Side-chain substitutions in a minibinder against a TusA family sulfurtransferase

The starting design is a 74-residue minibinder that rests its second and fourth helices, along with its C-terminal tail, against a TusA family sulfurtransferase from unclassified Candidatus Rokubacteria. All structures and effects described here come from computational prediction, and none has been measured in a laboratory.

Target sequence: MGTVLHLLKSPATTLPRAVIDQHVRAGDCVSVVLLPGAVAPDLPPGVALRRLDADLSYAELLDLIFESDHVITW

Starting design: SFFVELFRDMVKDPELQELIEKVLDALYHFVKSEKDKKEFLKYIPRIYQAAGQGDLEKVRSLLKEALEKFMSQN

Folding the sequences together gives this model.
């Protein structure tokens, strides 16, 4: 039970979705940030999705990285 | 992580070291070209020097600048 941030750039979405599902089932607070060029995966309910430089500034991304217990990159 | 081993005695605050490490590890995953890799690596001593001096605003500014430069690429 912690906070997990997923940073997505890769067009492949199957493995990231599976890992996100595992974290949600474990009771983690999950956020997803799409980097430029990323393909948005389908996400389970309760997962926040934001697009860097559209919905989230770089300063806000930095704060989100600082606040998260774990950062996972795709 | 990689950055901990290169600079481990420059930063006395382990919490700050962990925060810097999280950002740099995430950034390095997304740095694609050899030219960008060389530019990214120039940030590392600047960040750790500021951290060693306790200049948290400079650390934050440099980390934000690196995010802007290297995560904006398509």
């Amino acid at each position: 039970m912690g906070t997990v941030l997923h940073l997505l750039k890769s067009p492949a979405t199957t493995l990231p979705r599976a890992v996100i599902d595992q974290h949600v089932r474990a009771g983690d607070c999950v956020s997803v940030v799409l980097l430029p060029g990323a393909v948005a995966p389908d996400l389970p309910p309760g997962v926040a999705l934001r697009r860097l430089d559209a919905d989230l500034s770089y300063a806000e991304l930095l704060d989100l990285i600082f606040e998260s217990d774990h950062v996972i990159t795709w | 992580s990689f950055f901990v081993e290169l600079f481990r005695d420059m930063v006395k605050d382990p919490e700050l070291q962990e925060l810097i490490e999280k950002v740099l590890d995430a950034l390095y995953h997304f740095v694609k070209s050899e030219k960008d890799k060389k530019e990214f690596l120039k940030y590392i001593p600047r960040i750790y020097q500021a951290a060693g001096q306790g200049d948290l605003e400079k650390v934050r500014s440099l980390l934000k600048e690196a995010l802007e430069k290297f995560m904006s690429q398509n």

Binder residues L19, V23, R60, L63, K64, L67 and E68 cover a largely hydrophobic target helix bearing Y58, A59, L62, I65 and F66, and binder K22 reaches the backbone at its end. Binder H29, F30 and M71 meet a neighbouring surface formed by target L7, K9, L35 and T73. Each step modifies the best design so far and is compared with it.

Step 1 is H29E, at a histidine that lies against target T73 and hydrogen-bonds to it. From what the model says, H29E likely diminishes binding greatly, and it is discarded. The variant has no reliable placement on the target, so its contacts are unknown. Glutamate can accept a hydrogen bond, but probably cannot replace the fit of a flat, mostly neutral ring.

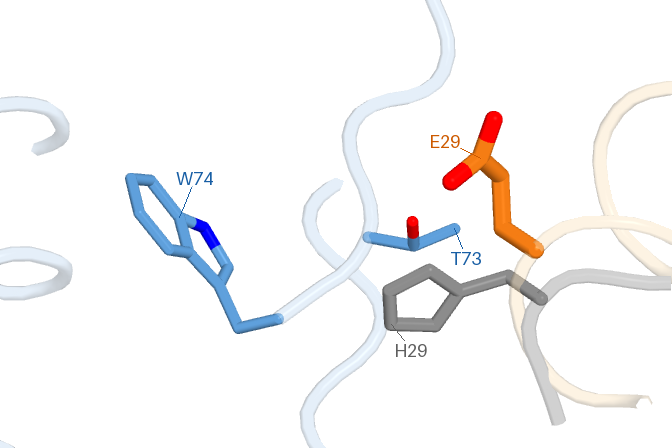
H29E beside target T73 and W74, with the old side chain in gray, the new one in orange and target residues in blue. The close-ups each come from a single predicted structure, whose polar contacts are dashed; the discussion ignores those that don't recur across predictions.

Step 2, L19I, alters a leucine that rests on target F66. Carrying L19I, the binder is predicted to attach far less firmly, and leucine stays. No dependable pose emerges. Since the two residues are equal in size and similarly hydrophobic, the cause may be isoleucine's branch next to the backbone, which is less comfortable in a helix.

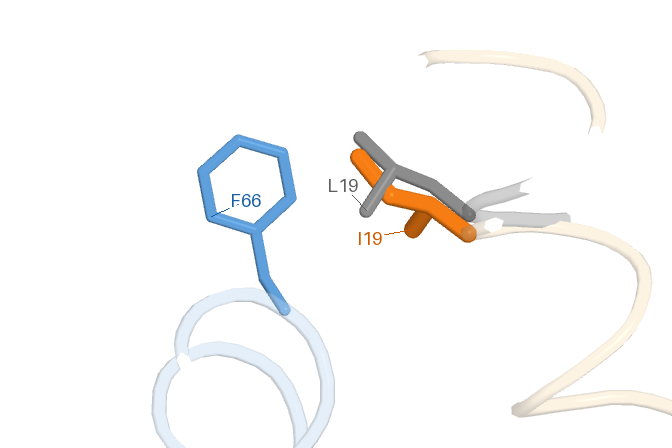
L19I next to target F66.

Step 3 combines L19I with H29D, changing the residues that meet target F66 and T73. The computed binding call is greatly weakened, and the pair is rejected. Again the complex is unresolved. L19I alone is enough for such a loss, so the step says little about aspartate.

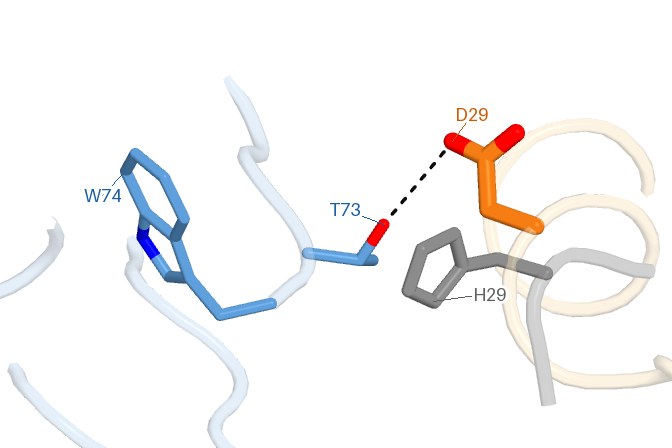
H29D with target T73 and W74.

Step 4 is K22M. The lysine lies along target I65 and hydrogen-bonds to the backbone of I65, F66 and S68. The model suggests that K22M sharply diminishes binding, and it is not kept. The binder can no longer be placed with confidence. Methionine has a similar reach but lacks the ammonium group, which probably caps the exposed carbonyls at the end of the target helix.

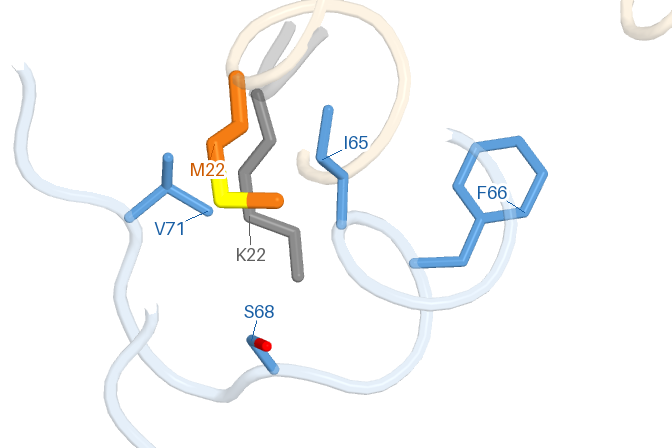
K22M laid onto the earlier design's pose, near target I65, F66, S68 and V71.

Step 5, L67W, enlarges a residue that sits against target L62. With L67W, the binder is expected to attach much less firmly, so leucine is retained. The prediction offers no trustworthy arrangement, but an indole ring may simply be too large for the space between the helices.

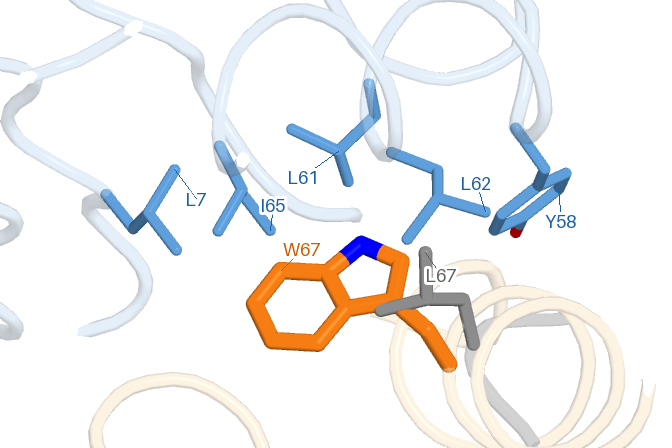
L67W laid onto the earlier design's pose, among target L7, Y58, L61, L62 and I65.

Step 6 is K64I, at a lysine whose only partner is target A59. Predicted binding is improved, and this variant becomes the best design so far. The isoleucine keeps the contact with A59 and adds target Y58 and L62. A compact hydrophobic side chain probably covers this nonpolar patch better than a flexible, charged one.

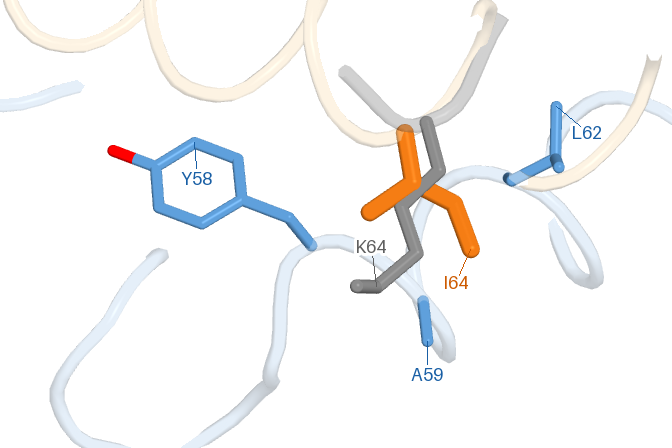
K64I with target Y58, A59 and L62.

Step 7 pairs F30W with M71Q. The phenylalanine nestles among target L7, K9, L35 and T73, and the methionine also touches L35. According to the model, the pair likely diminishes binding severely, and neither is adopted. No credible pose is found. A larger ring could crowd this site and an amide could be poorly suited to L35, but the effects cannot be separated.

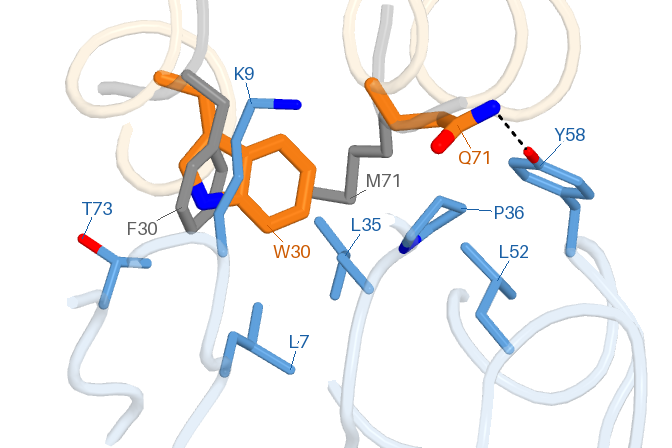
F30W and M71Q amid target L7, K9, L35, P36, L52, Y58 and T73.

Step 8, K22Y, returns to the lysine that bonds to the target backbone and, in the current design, touches target I65 and V71. Carrying K22Y, the binder is predicted to hold far less firmly, and the lysine remains. Its position on the target becomes uncertain. Tyrosine's hydroxyl can donate a hydrogen bond, yet it serves no better than methionine, which points to a need for the flexible, positively charged donor.

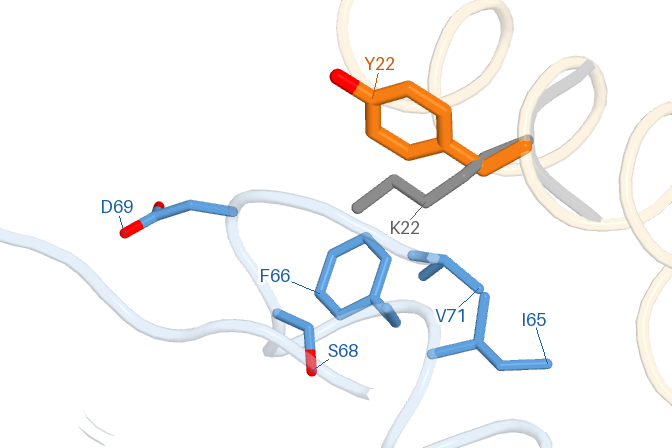
K22Y near target I65, F66, S68, D69 and V71.

Step 9 introduces Q17R and L19K. The glutamine has no stable partner on the target, while the leucine contacts F66. The computed call is improved binding, and both substitutions are carried forward with K64I. R17 also makes no lasting contact, and K19 still lies on F66. Binder V23 regains target I65 and binder L63 regains F66, while K22 leaves V71. Lysine's unbranched chain may cover the ring while its charge stays in solvent, letting the neighbours settle, although neither substitution can be credited alone.

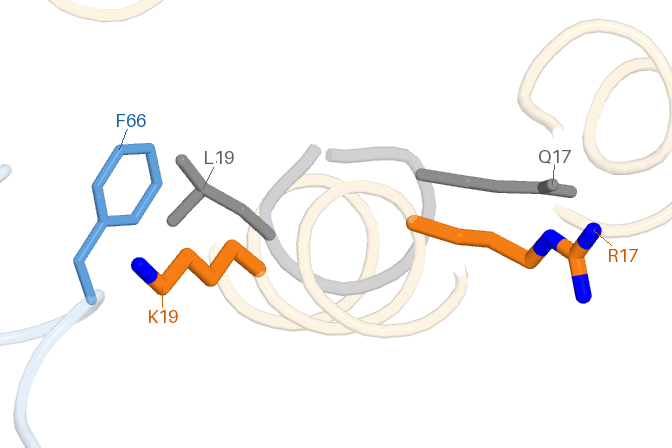
L19K and Q17R, shown with target F66.

Step 10 combines F30K, at the ring touching target L7, K9, L35 and T73, with E68Y, at a glutamate lying on target Y58. From what the model says, binding likely falls steeply, and the pair is dropped. K30 keeps L35 and T73 but loses L7 and K9, and binder H29 loses its hydrogen bond to T73. Y68 still meets Y58. The lost contacts cluster around position 30, making the missing ring the likelier cause, perhaps compounded by a positive charge near target K9.

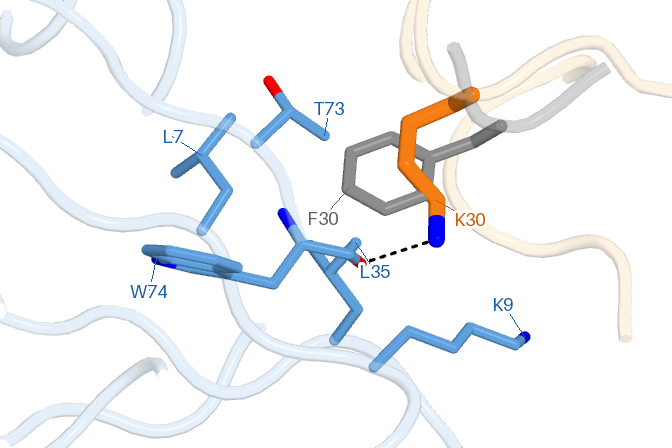
F30K with target L7, K9, L35, T73 and W74.

Step 11 is S72G, at a serine that only grazes target P36 and Y58. The binder is expected to attach about as firmly as before, so the best design so far is unchanged. Glycine is equally peripheral. Binder M71 picks up target L7 and binder N74 picks up P36, possibly through a looser tail, but without evident benefit.

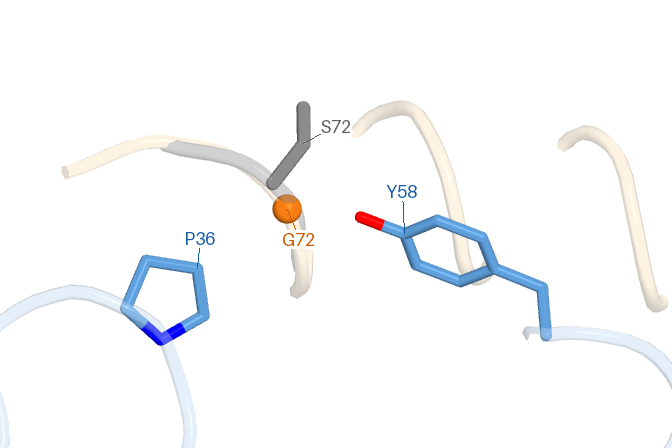
S72G beside target P36 and Y58.

Step 12 makes L63V and E68M. The leucine spans target L62 and F66, and the glutamate contacts Y58. The predicted call is weakened binding, and both are set aside. M68 stays on Y58, but V63 no longer reaches F66. Binder V23 loses target L62, and binder K22 loses its bond to the F66 backbone while touching V71 again. The shorter valine plausibly loosens this cluster, though it is not tested alone.

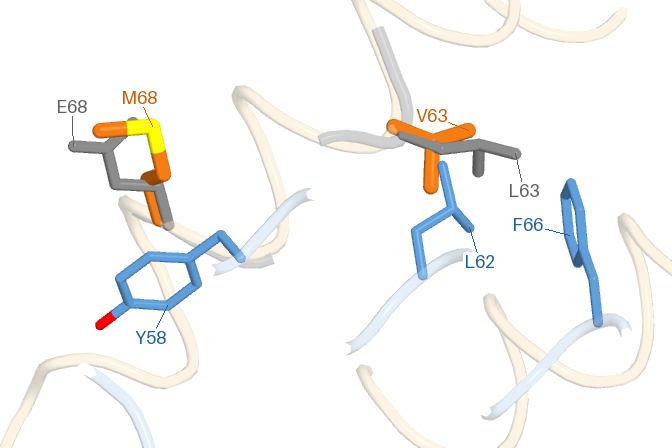
L63V and E68M with target Y58, L62 and F66.

Step 13 joins K69L to S72G. The lysine has no consistent target contact, and the serine lies at the fringe of target P36 and Y58. The model indicates that the pair likely has little effect on binding, and it is not taken up. L69 also stays clear of the target, the tail contacts of step 11 recur, and binder K22 touches target V71. Added hydrophobicity presumably gains nothing where it has no surface to cover.

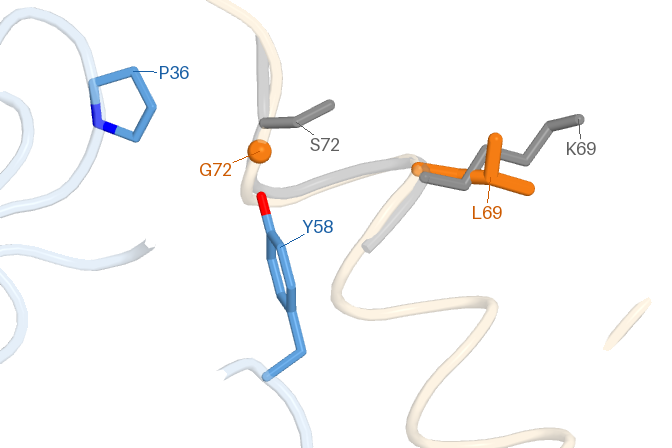
S72G and K69L, shown with target P36 and Y58.

Step 14, R60K, replaces an arginine that forms a salt bridge with target D63. Carrying R60K, the binder is predicted to attach with roughly equal firmness, and arginine is kept. The lysine gives up the salt bridge and lies against target L62 and F66. Either the new packing compensates or the bridge contributes little, as is common for exposed ion pairs.

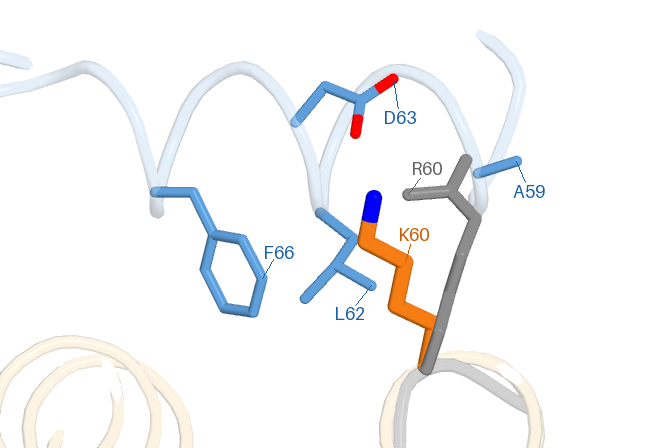
R60K near target A59, L62, D63 and F66.

Step 15 is N74Q, at the terminal residue, which hydrogen-bonds to the backbone of target G37. The computed binding call is essentially unchanged, and asparagine stays. Glutamine rests against target P36 and G37 without that bond, suggesting that this particular interaction is dispensable.

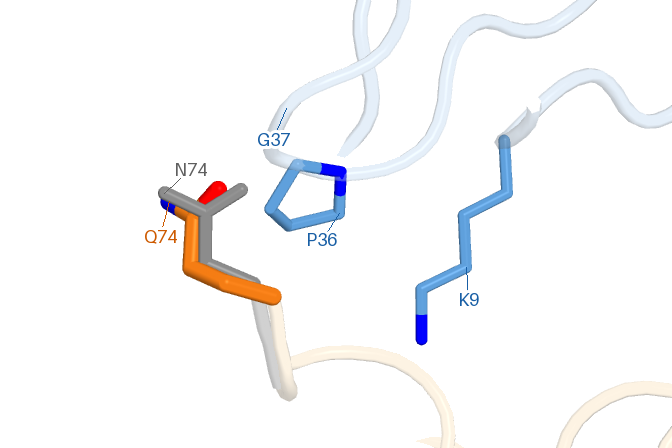
N74Q with target K9, P36 and G37.

Step 16, E68W, changes only the glutamate on target Y58. By the model's account, E68W likely leaves binding about the same, and it is not carried forward. Tryptophan contacts the same tyrosine, and binder K22 touches target V71. Position 68 appears open enough to accept bulk, which supports the suspicion that F30K and L63V drive the losses in steps 10 and 12.

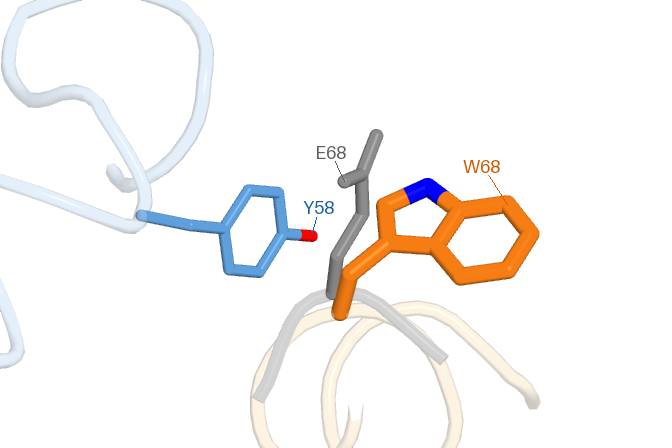
E68W against target Y58.

Step 17 combines A26D with M71I. The alanine only brushes target L7, V71 and T73, and the methionine contacts L35. The binder is expected to attach far less firmly, and the pair is rejected. D26 now lies on T73 and hydrogen-bonds to it, binder I71 reaches target L35, L52 and Y58, and K22 touches V71. However, binder H29 loses its bond to T73, K22 its bond to the F66 backbone, and F30 its contact with L7. A partly buried aspartate may be displacing better interactions, although M71I could share responsibility.

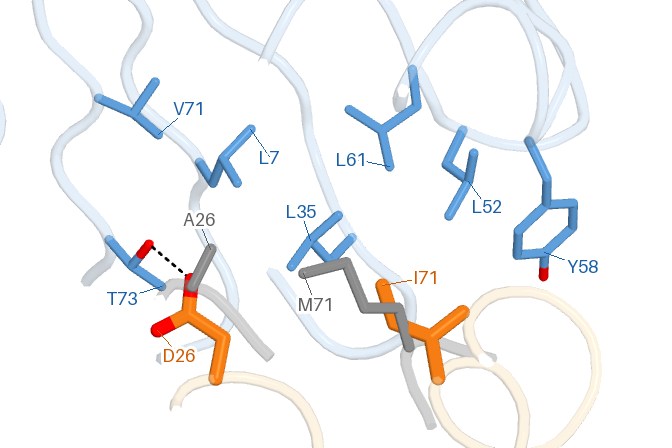
M71I and A26D among target L7, L35, L52, Y58, L61, V71 and T73.

Step 18 is K19W, at the lysine lying on target F66. The predicted call is weakened binding, so lysine is retained. Tryptophan touches target L62 as well as F66, and binder K22 touches V71, but binder V23 and L63 both lose F66. The large ring seems to gain its contacts at its neighbours' expense. Taken with L19I, this suggests that shape matters more here than hydrophobicity.

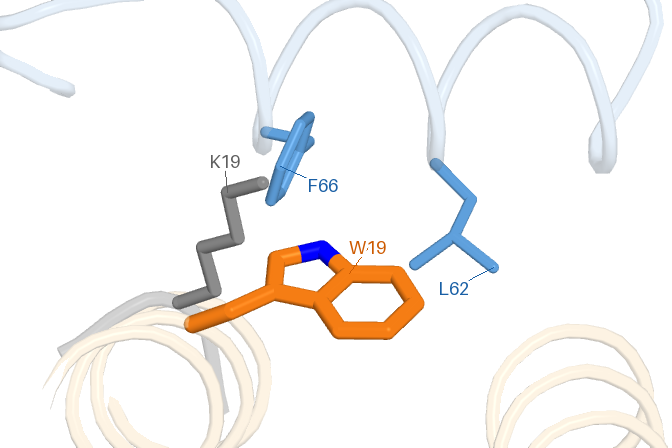
K19W with target L62 and F66.

Step 19 makes R60Y and Q73Y. The arginine pairs with target D63, and the glutamine hydrogen-bonds through its backbone to target K9. From what the model says, the pair likely diminishes binding, and it is discarded. Y60 lies on target L62 and F66 and hydrogen-bonds to D63, whereas Y73 loses the bond and hardly reaches K9. Since R60K gives up the salt bridge at no clear cost, the disturbed tail is a plausible cause, but the bulk of Y60 cannot be excluded.

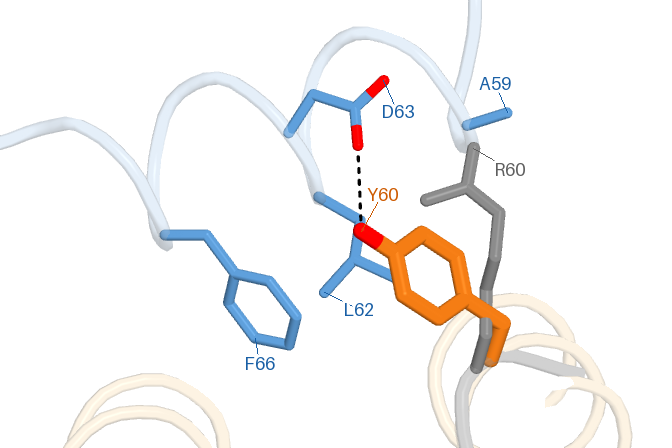
R60Y near target A59, L62, D63 and F66.

The best design overall is that of step 9, which carries Q17R, L19K and K64I. Its interface is modelled with confidence, and it is predicted to bind far better than the starting design.

Final design: SFFVELFRDMVKDPELREKIEKVLDALYHFVKSEKDKKEFLKYIPRIYQAAGQGDLEKVRSLLIEALEKFMSQN

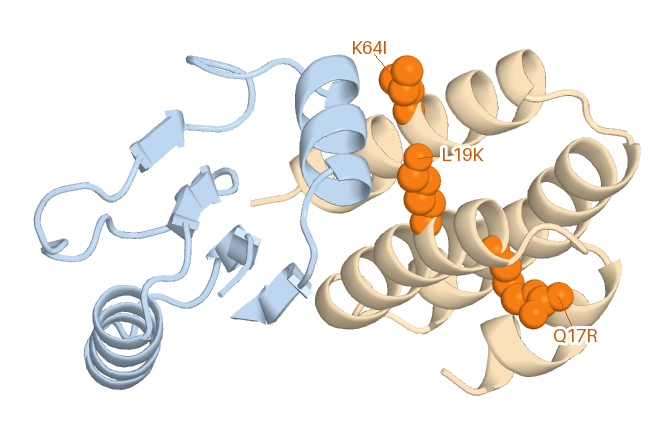
The final complex, with the target in pale blue, the binder in pale orange and side chains that differ from the start as orange spheres.

Against this target, the predictions favor close, moderately sized hydrophobic cover for the helix bearing L62 and F66. The binder supplies it with V23, L63, I64 and L67, and isoleucine at 64 is the only substitution shown to help by itself. Position 19 suits a side chain that is slender near the backbone, with lysine favored in the company of R17. The predictions also favor lysine at binder position 22 for the backbone at the end of that helix, and histidine at 29 for target T73. Phenylalanine at 30, methionine at 71 and alanine at 26 are best retained beside target L7 and L35, though each is changed only within a pair.

Binder positions 60, 68, 69, 72 and 74 tolerate at least some change without predicted gain. The changes to avoid are isoleucine or tryptophan at 19, tryptophan at 67, loss of the lysine at 22, acidic residues near target T73, and probably a shorter side chain at 63. New contacts are of little value in these models when they displace the ones that already hold the interface together.